# Editing a minibinder against a fungal DUF302 protein

The target is a DUF302 domain-containing protein from the fungus Tulosesus angulatus, and its sequence here may cover just one domain.

Target sequence: MPTKSISLCTEARIVSYASKTPFSDIRASFEFHINKSKVEPKVLLSLKKASSAEDIARIVKGVTKSGDFLFFAELPYYPWLQTLTTNSEVQRFVSYIFGNPLIARHILEHEPAAGLFIPLRILIQEHHSTQGSPEKNEERTTVTTLSYHLPSSLLPVVTLDANAALKDALLDLDSKIEKLVLSVLKDDAKVPAQSRL

The starting binder, 88 residues long: SKRLKELYEVAKELYEDAKEGYESGDEEADVSEYNVNLLEEYVEKVKKALEKAEASGDEDEADAAYKKLFSQFPFIFLMLLGSRPARR

The site combines a helical stretch of the target, from P41 to K49, with a neighboring strand, from F71 to L75. It offers both hydrophobic side chains and lysines, and the binder meets it with its first and third helices and its tail.

Structures and outcomes alike are computed, not measured, with each edit's effect inferred from the predicted interface. Each variant is compared with the parent sequence, meaning the best design up to that point. Edits always refer to the binder.

## F70V

The F70V variant is predicted to perform on par with the parent sequence. Binder F70, in the third helix, rests against target E40 and P41. Valine is much smaller, but the variant has no reliable placement on the target, so the contacts cannot explain the tie. F70 stays.

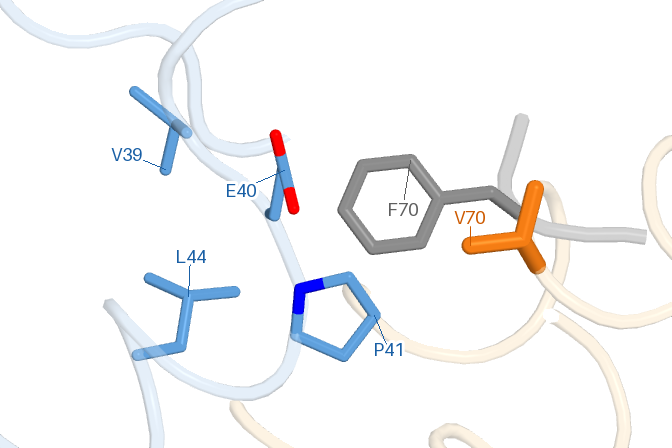
F70V beside target V39, E40, P41 and L44, with the old side chain gray, the new one orange and the target's residues blue. Dashes in these pictures mark polar contacts in a single prediction; some don't hold up in repeat predictions, and the text doesn't count them.

## E6L + S71T

Predicted binding strength for E6L + S71T seems lower than for the parent sequence. Binder E6, in the first helix, lies against target K42 and near the like-charged E40, while binder S71 has no lasting contact. Leucine removes a charge and threonine adds a branch near the backbone. The modelled complex is too uncertain to show which matters, and both edits are dropped.

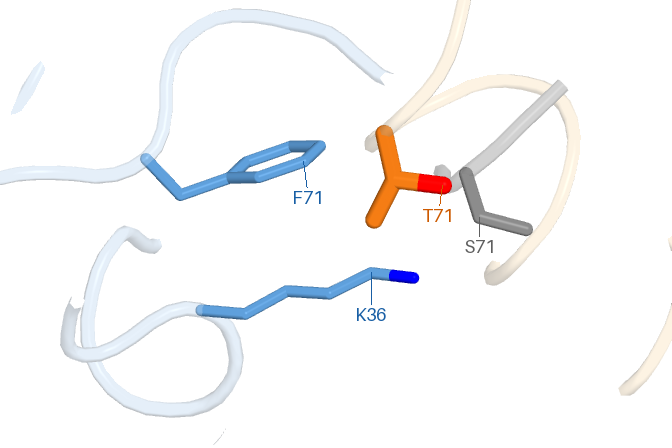
S71T with target K36 and F71.

## P74S

Modelled binding by P74S surpasses that of the parent sequence. Binder P74, in the third helix, touches target A73. Serine keeps that contact and adds a hydrogen bond to the backbone of target F72. Proline cannot donate a hydrogen bond, so the gain plausibly comes from giving the target's strand a polar partner. Losing a proline may also ease the helix. P74S is carried forward.

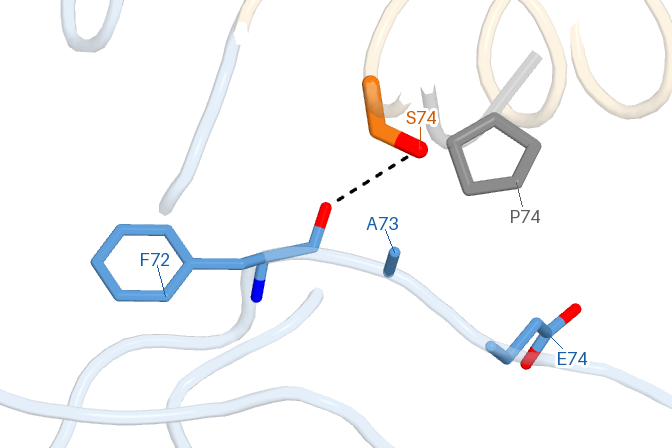
P74S with target F72, A73 and E74.

## F77V + L81W

If I had to sum up the prediction for F77V + L81W in a word, it'd be better. Valine at binder position 77 retains the phenylalanine's contacts with target L44 and K48. Just past the third helix, binder L81 only grazes target K48, whereas tryptophan spreads across L47, K48 and F72. Its broad ring suits both hydrophobic residues and the carbon stem of a lysine.

Elsewhere, binder L14 picks up target L45 and binder F70 picks up target F71, while binder E6 and S74 lose their packing on target K42 and A73, respectively. The edits share the credit, and both join the parent sequence.

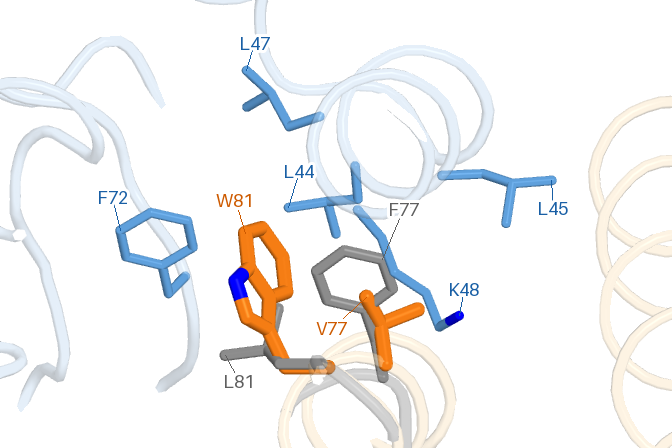
F77V + L81W with target L44, L45, L47, K48 and F72.

## L7Y + K67D

Against the target, L7Y + K67D is predicted to perform far worse than the parent sequence. Binder L7 sits on target P41, and binder K67 has no consistent partner. Tyrosine could crowd the proline, or the charge reversal could unsettle the third helix, but there is no dependable bound structure to check. Neither edit is kept.

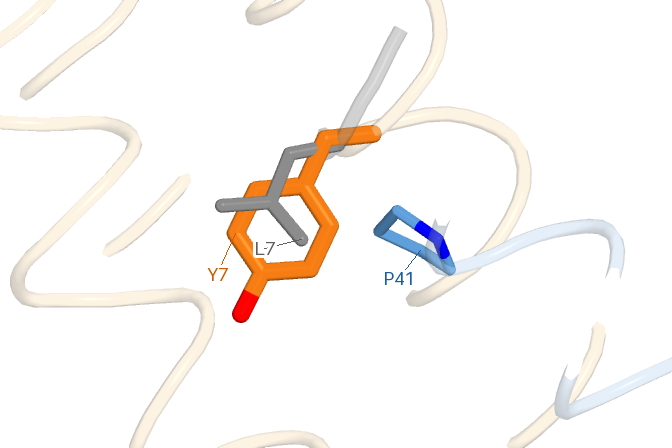
L7Y with target P41.

## L14I + F70I

Expected binding strength for L14I + F70I is far below that of the parent sequence. Binder L14 covers target L45 and K48, and binder F70 now reaches target P41, L44 and F71. Isoleucine branches close to the backbone, so it may fit these spots poorly despite being hydrophobic. The variant's position on the target is unresolved, and since F70V was neutral in an earlier parent, I can't simply blame the lost ring. L14 and F70 remain.

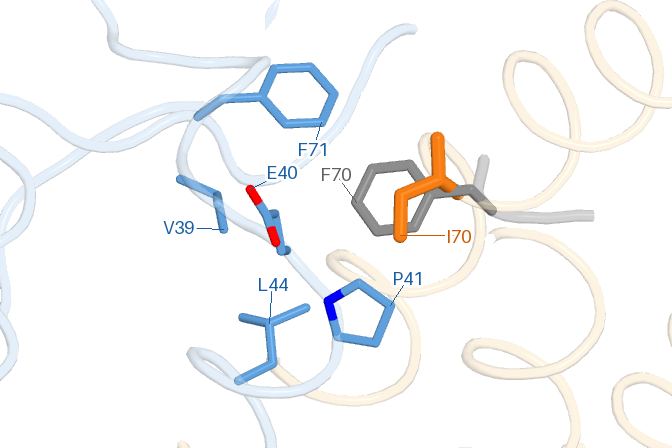
F70I with target V39, E40, P41, L44 and F71.

## L7A + E13T

Predicted binding by L7A + E13T trails far behind that of the parent sequence. In the parent, binder L7 contacts target P41, while binder E13 lies along target L45 and forms a salt bridge with K49. The edits shorten both side chains and remove the charge, which may weaken the first helix's hold. With no trustworthy model of the complex, that remains a guess. Both are discarded.

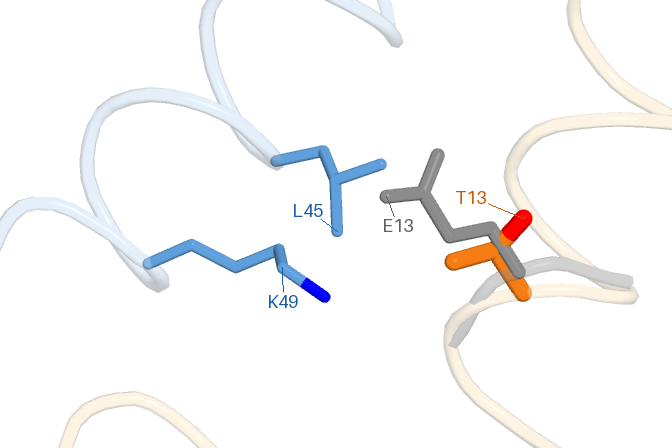
E13T with target L45 and K49.

## R3H + S74I

In a couple of words, the prediction for R3H + S74I is far worse. Binder R3 makes no stable contact, but binder S74 supplies the hydrogen bond to the target's F72 backbone, which isoleucine's side chain cannot make. That makes S74I the likelier culprit, though the edits come together and the variant settles into no clear binding position. The parent sequence stands.

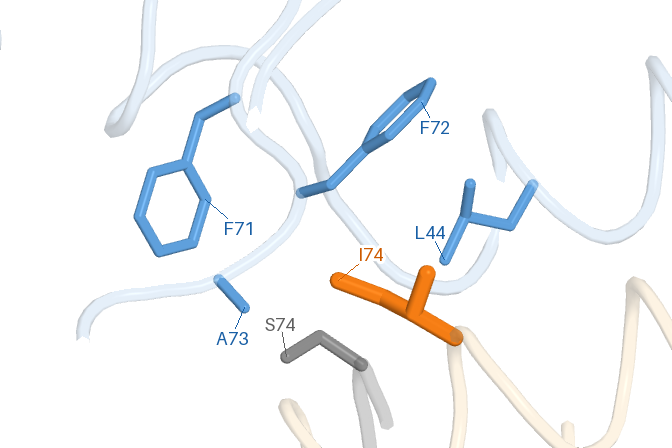
S74I with target L44, F71, F72 and A73.

## S71R + V77I

The S71R + V77I variant is predicted to outperform the parent sequence. Binder S71 hardly reaches target E74. Arginine is long enough to lie against target E74 and P76 and forms a salt bridge with E74, although it also approaches the positive target R27.

Isoleucine at binder position 77 adds target L45 to the existing L44 and K48 contacts, and binder S74 regains target A73. Charge pairing and fuller hydrophobic packing could each contribute. Both edits are carried forward.

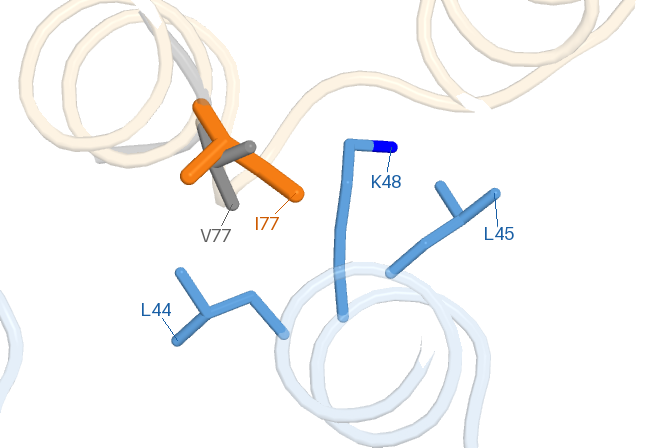
V77I with target L44, L45 and K48.

## R3K

Computed binding strength for R3K seems level with the parent sequence. Neither arginine nor lysine at the start of the binder's first helix engages the target consistently, and the charge is unchanged, so a tie makes sense. R3 is retained.

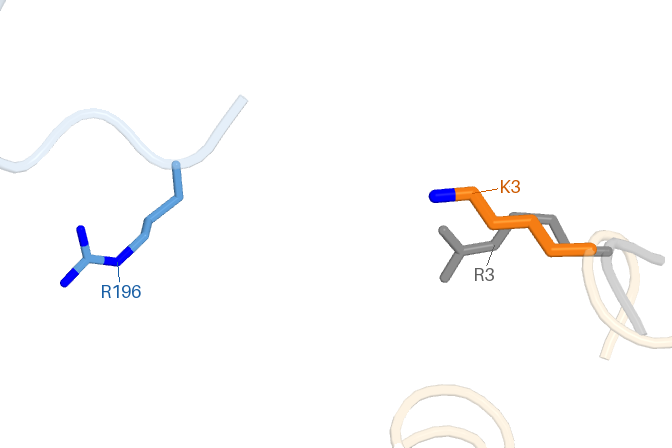
R3K with target R196.

## R3F + E6D

Modelled binding by R3F + E6D resembles that of the parent sequence. Phenylalanine finds no partner at binder position 3 either. Binder E6 again touches target K42 near E40, and the shorter aspartate withdraws from both. Losing a contact may offset losing a repulsion, or this end of the helix may matter little. Neither edit is adopted.

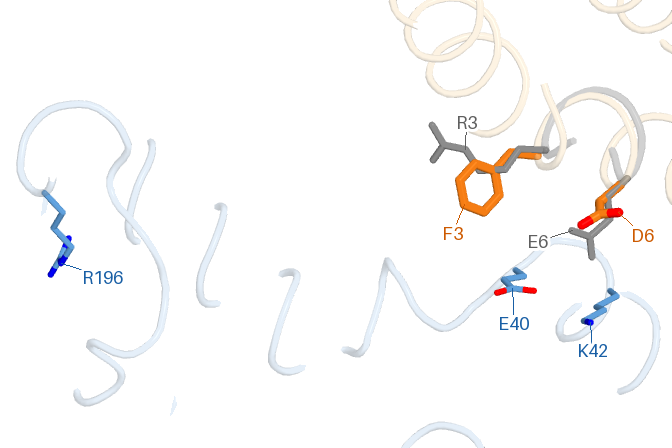
R3F + E6D with target E40, K42 and R196.

## D17K

My one-word summary of the prediction for D17K is worse. Binder D17, in the first helix, forms a salt bridge with target K49. Lysine breaks it, brings the same charge as K49 and finds no other partner.

New contacts do appear: binder E6 forms a salt bridge with target K42, binder F75 meets target I97, and binder R84 hydrogen-bonds to the target's K48 backbone. They apparently do not compensate, so this single edit argues for an acid facing K49. D17 stays.

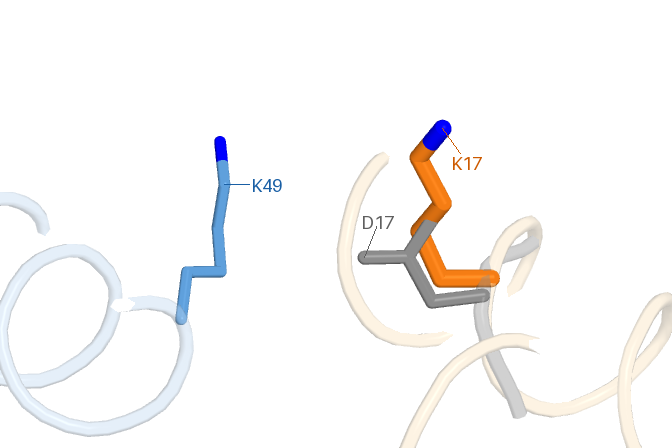
D17K with target K49.

## W81Y

Against the target, W81Y is expected to perform worse than the parent sequence. Binder W81 contacts target L47 and K48, but tyrosine holds only K48. Like the original leucine, it falls short of L47, suggesting that tryptophan's larger double ring is what lets it span this patch. W81 is kept.

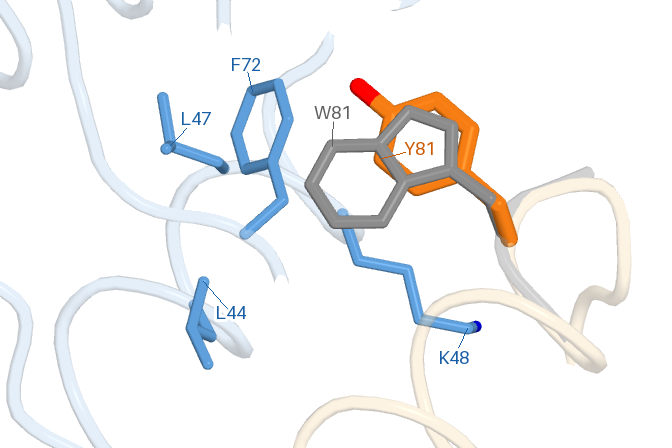
W81Y with target L44, L47, K48 and F72.

## F75Y + S83Y

Predicted binding strength for F75Y + S83Y is about level with the parent sequence. Binder F75 lies across target A73, E74 and L75, and tyrosine preserves this while adding a hydrogen bond to the E74 backbone. In the binder's tail, S83Y keeps the backbone hydrogen bond to target K48 but gives up the one from serine's side chain.

Binder P85 also meets target K49, and binder R84 moves away from the like-charged target K48. Gains and losses may cancel, and the parent sequence is unchanged.

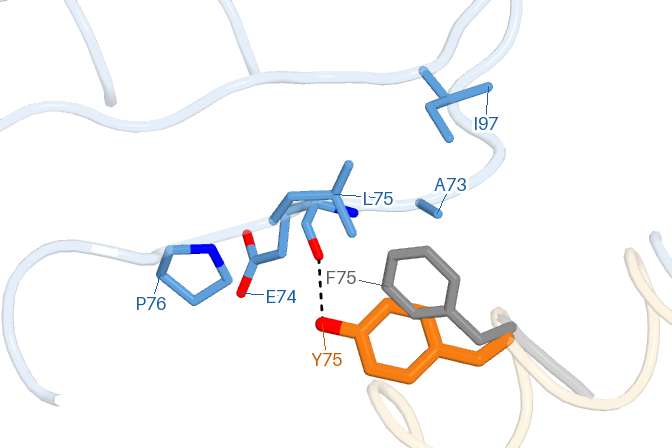
F75Y with target A73, E74, L75, P76 and I97.

## S74P + F75L

Computed binding by S74P + F75L falls far short of the parent sequence. Proline at binder position 74 touches target L44 and F72 but loses the hydrogen bond to F72. Leucine at binder position 75 keeps only target A73, giving up E74 and L75. Binder F70 also loses target F71, and binder I77 loses target K48.

Undoing the earlier helpful P74S is a plausible cause, though this pair alone cannot clear the leucine. Neither edit is taken up.

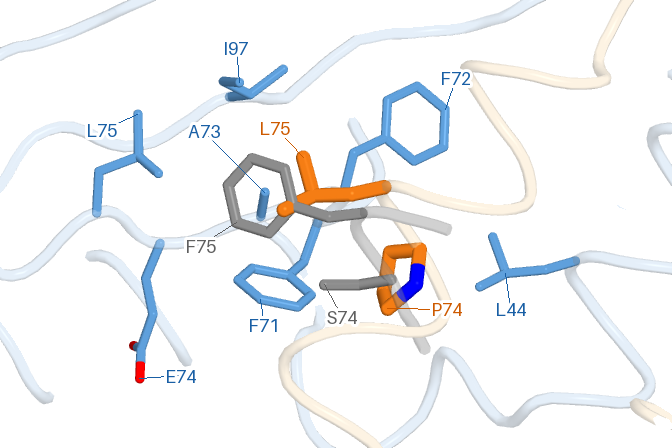
S74P + F75L with target L44, F71, F72, A73, E74, L75 and I97.

## E13R + L80I

Summed up in a word, E13R + L80I is predicted to be worse. Arginine at binder position 13 still lies along target L45 but loses the salt bridge with K49. At the end of the third helix, isoleucine 80 sits more firmly against target K48 than the leucine does. The charge reversal seems the likelier problem, echoing D17K, but it is not isolated here. Both edits are left behind.

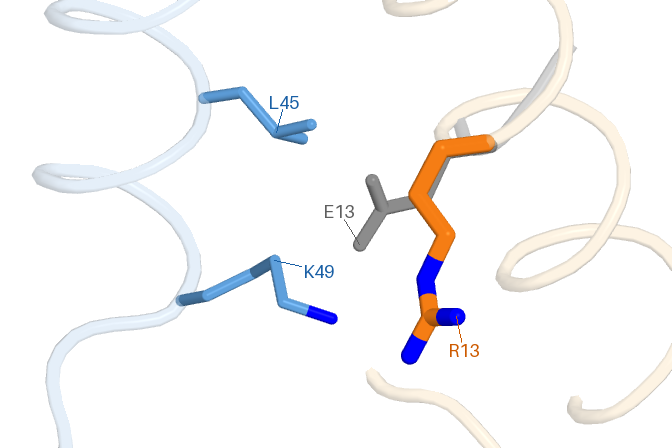
E13R with target L45 and K49.

## F75L + M79E

The F75L + M79E variant is predicted to perform better than the parent sequence. With serine at binder position 74, the leucine holds both target A73 and L75, losing only E74. Binder position 79 has no persistent contact as methionine or glutamate, and binder L78 loses target F72.

These contacts don't explain the gain, although glutamate might suit an exposed position or a lysine-rich site. The result does show that F75L can be tolerated, pointing further toward proline as the trouble in S74P + F75L. Both edits are kept.

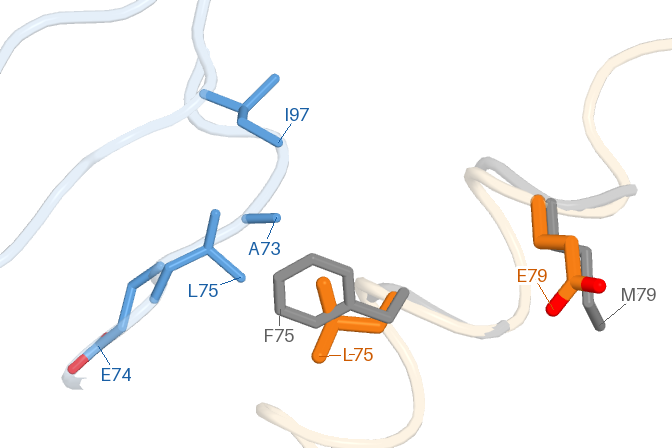
F75L + M79E with target A73, E74, L75 and I97.

## The resulting design

The best design overall carries S71R + P74S + F75L + F77I + M79E + L81W. It is predicted to bind far better than the start, and its interface is modelled with confidence.

Final sequence: SKRLKELYEVAKELYEDAKEGYESGDEEADVSEYNVNLLEEYVEKVKKALEKAEASGDEDEADAAYKKLFRQFSLIILELWGSRPARR

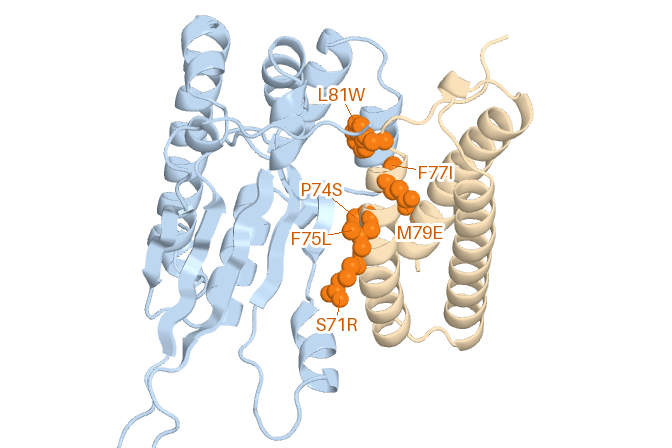
The final complex, with the target pale blue, the binder pale orange and the side chains that differ from the start as orange spheres.

## What this target wants

The predictions favor hydrophobic cover over target P41, L44, L45 and the stem of K48, supplied by binder L7, V10, L14, F70, F73 and I77. Tryptophan at binder position 81 extends that cover to target L47 and F72, and does better than tyrosine. Binder S83 adds hydrogen bonds to target K48.

Along the target's strands, binder position 75 accepts leucine or an aromatic ring, and binder L78 reaches target I97. Serine is favored at binder position 74, probably as a small hydrogen-bond donor, although its bond to target F72 is not among the final model's listed contacts.

The favored charges are acids at binder positions 13 and 17, facing target K49, and arginine at binder position 71, facing target E74, though that arginine was only tested in a pair. Binder positions 3 and 6 look less demanding.

The predictions discourage positive charge opposite target K49, a smaller ring at binder position 81, and proline or isoleucine at binder position 74. Changes to binder L7 and L14 also call for caution, since every variant altering either fares far worse, albeit always alongside a second edit.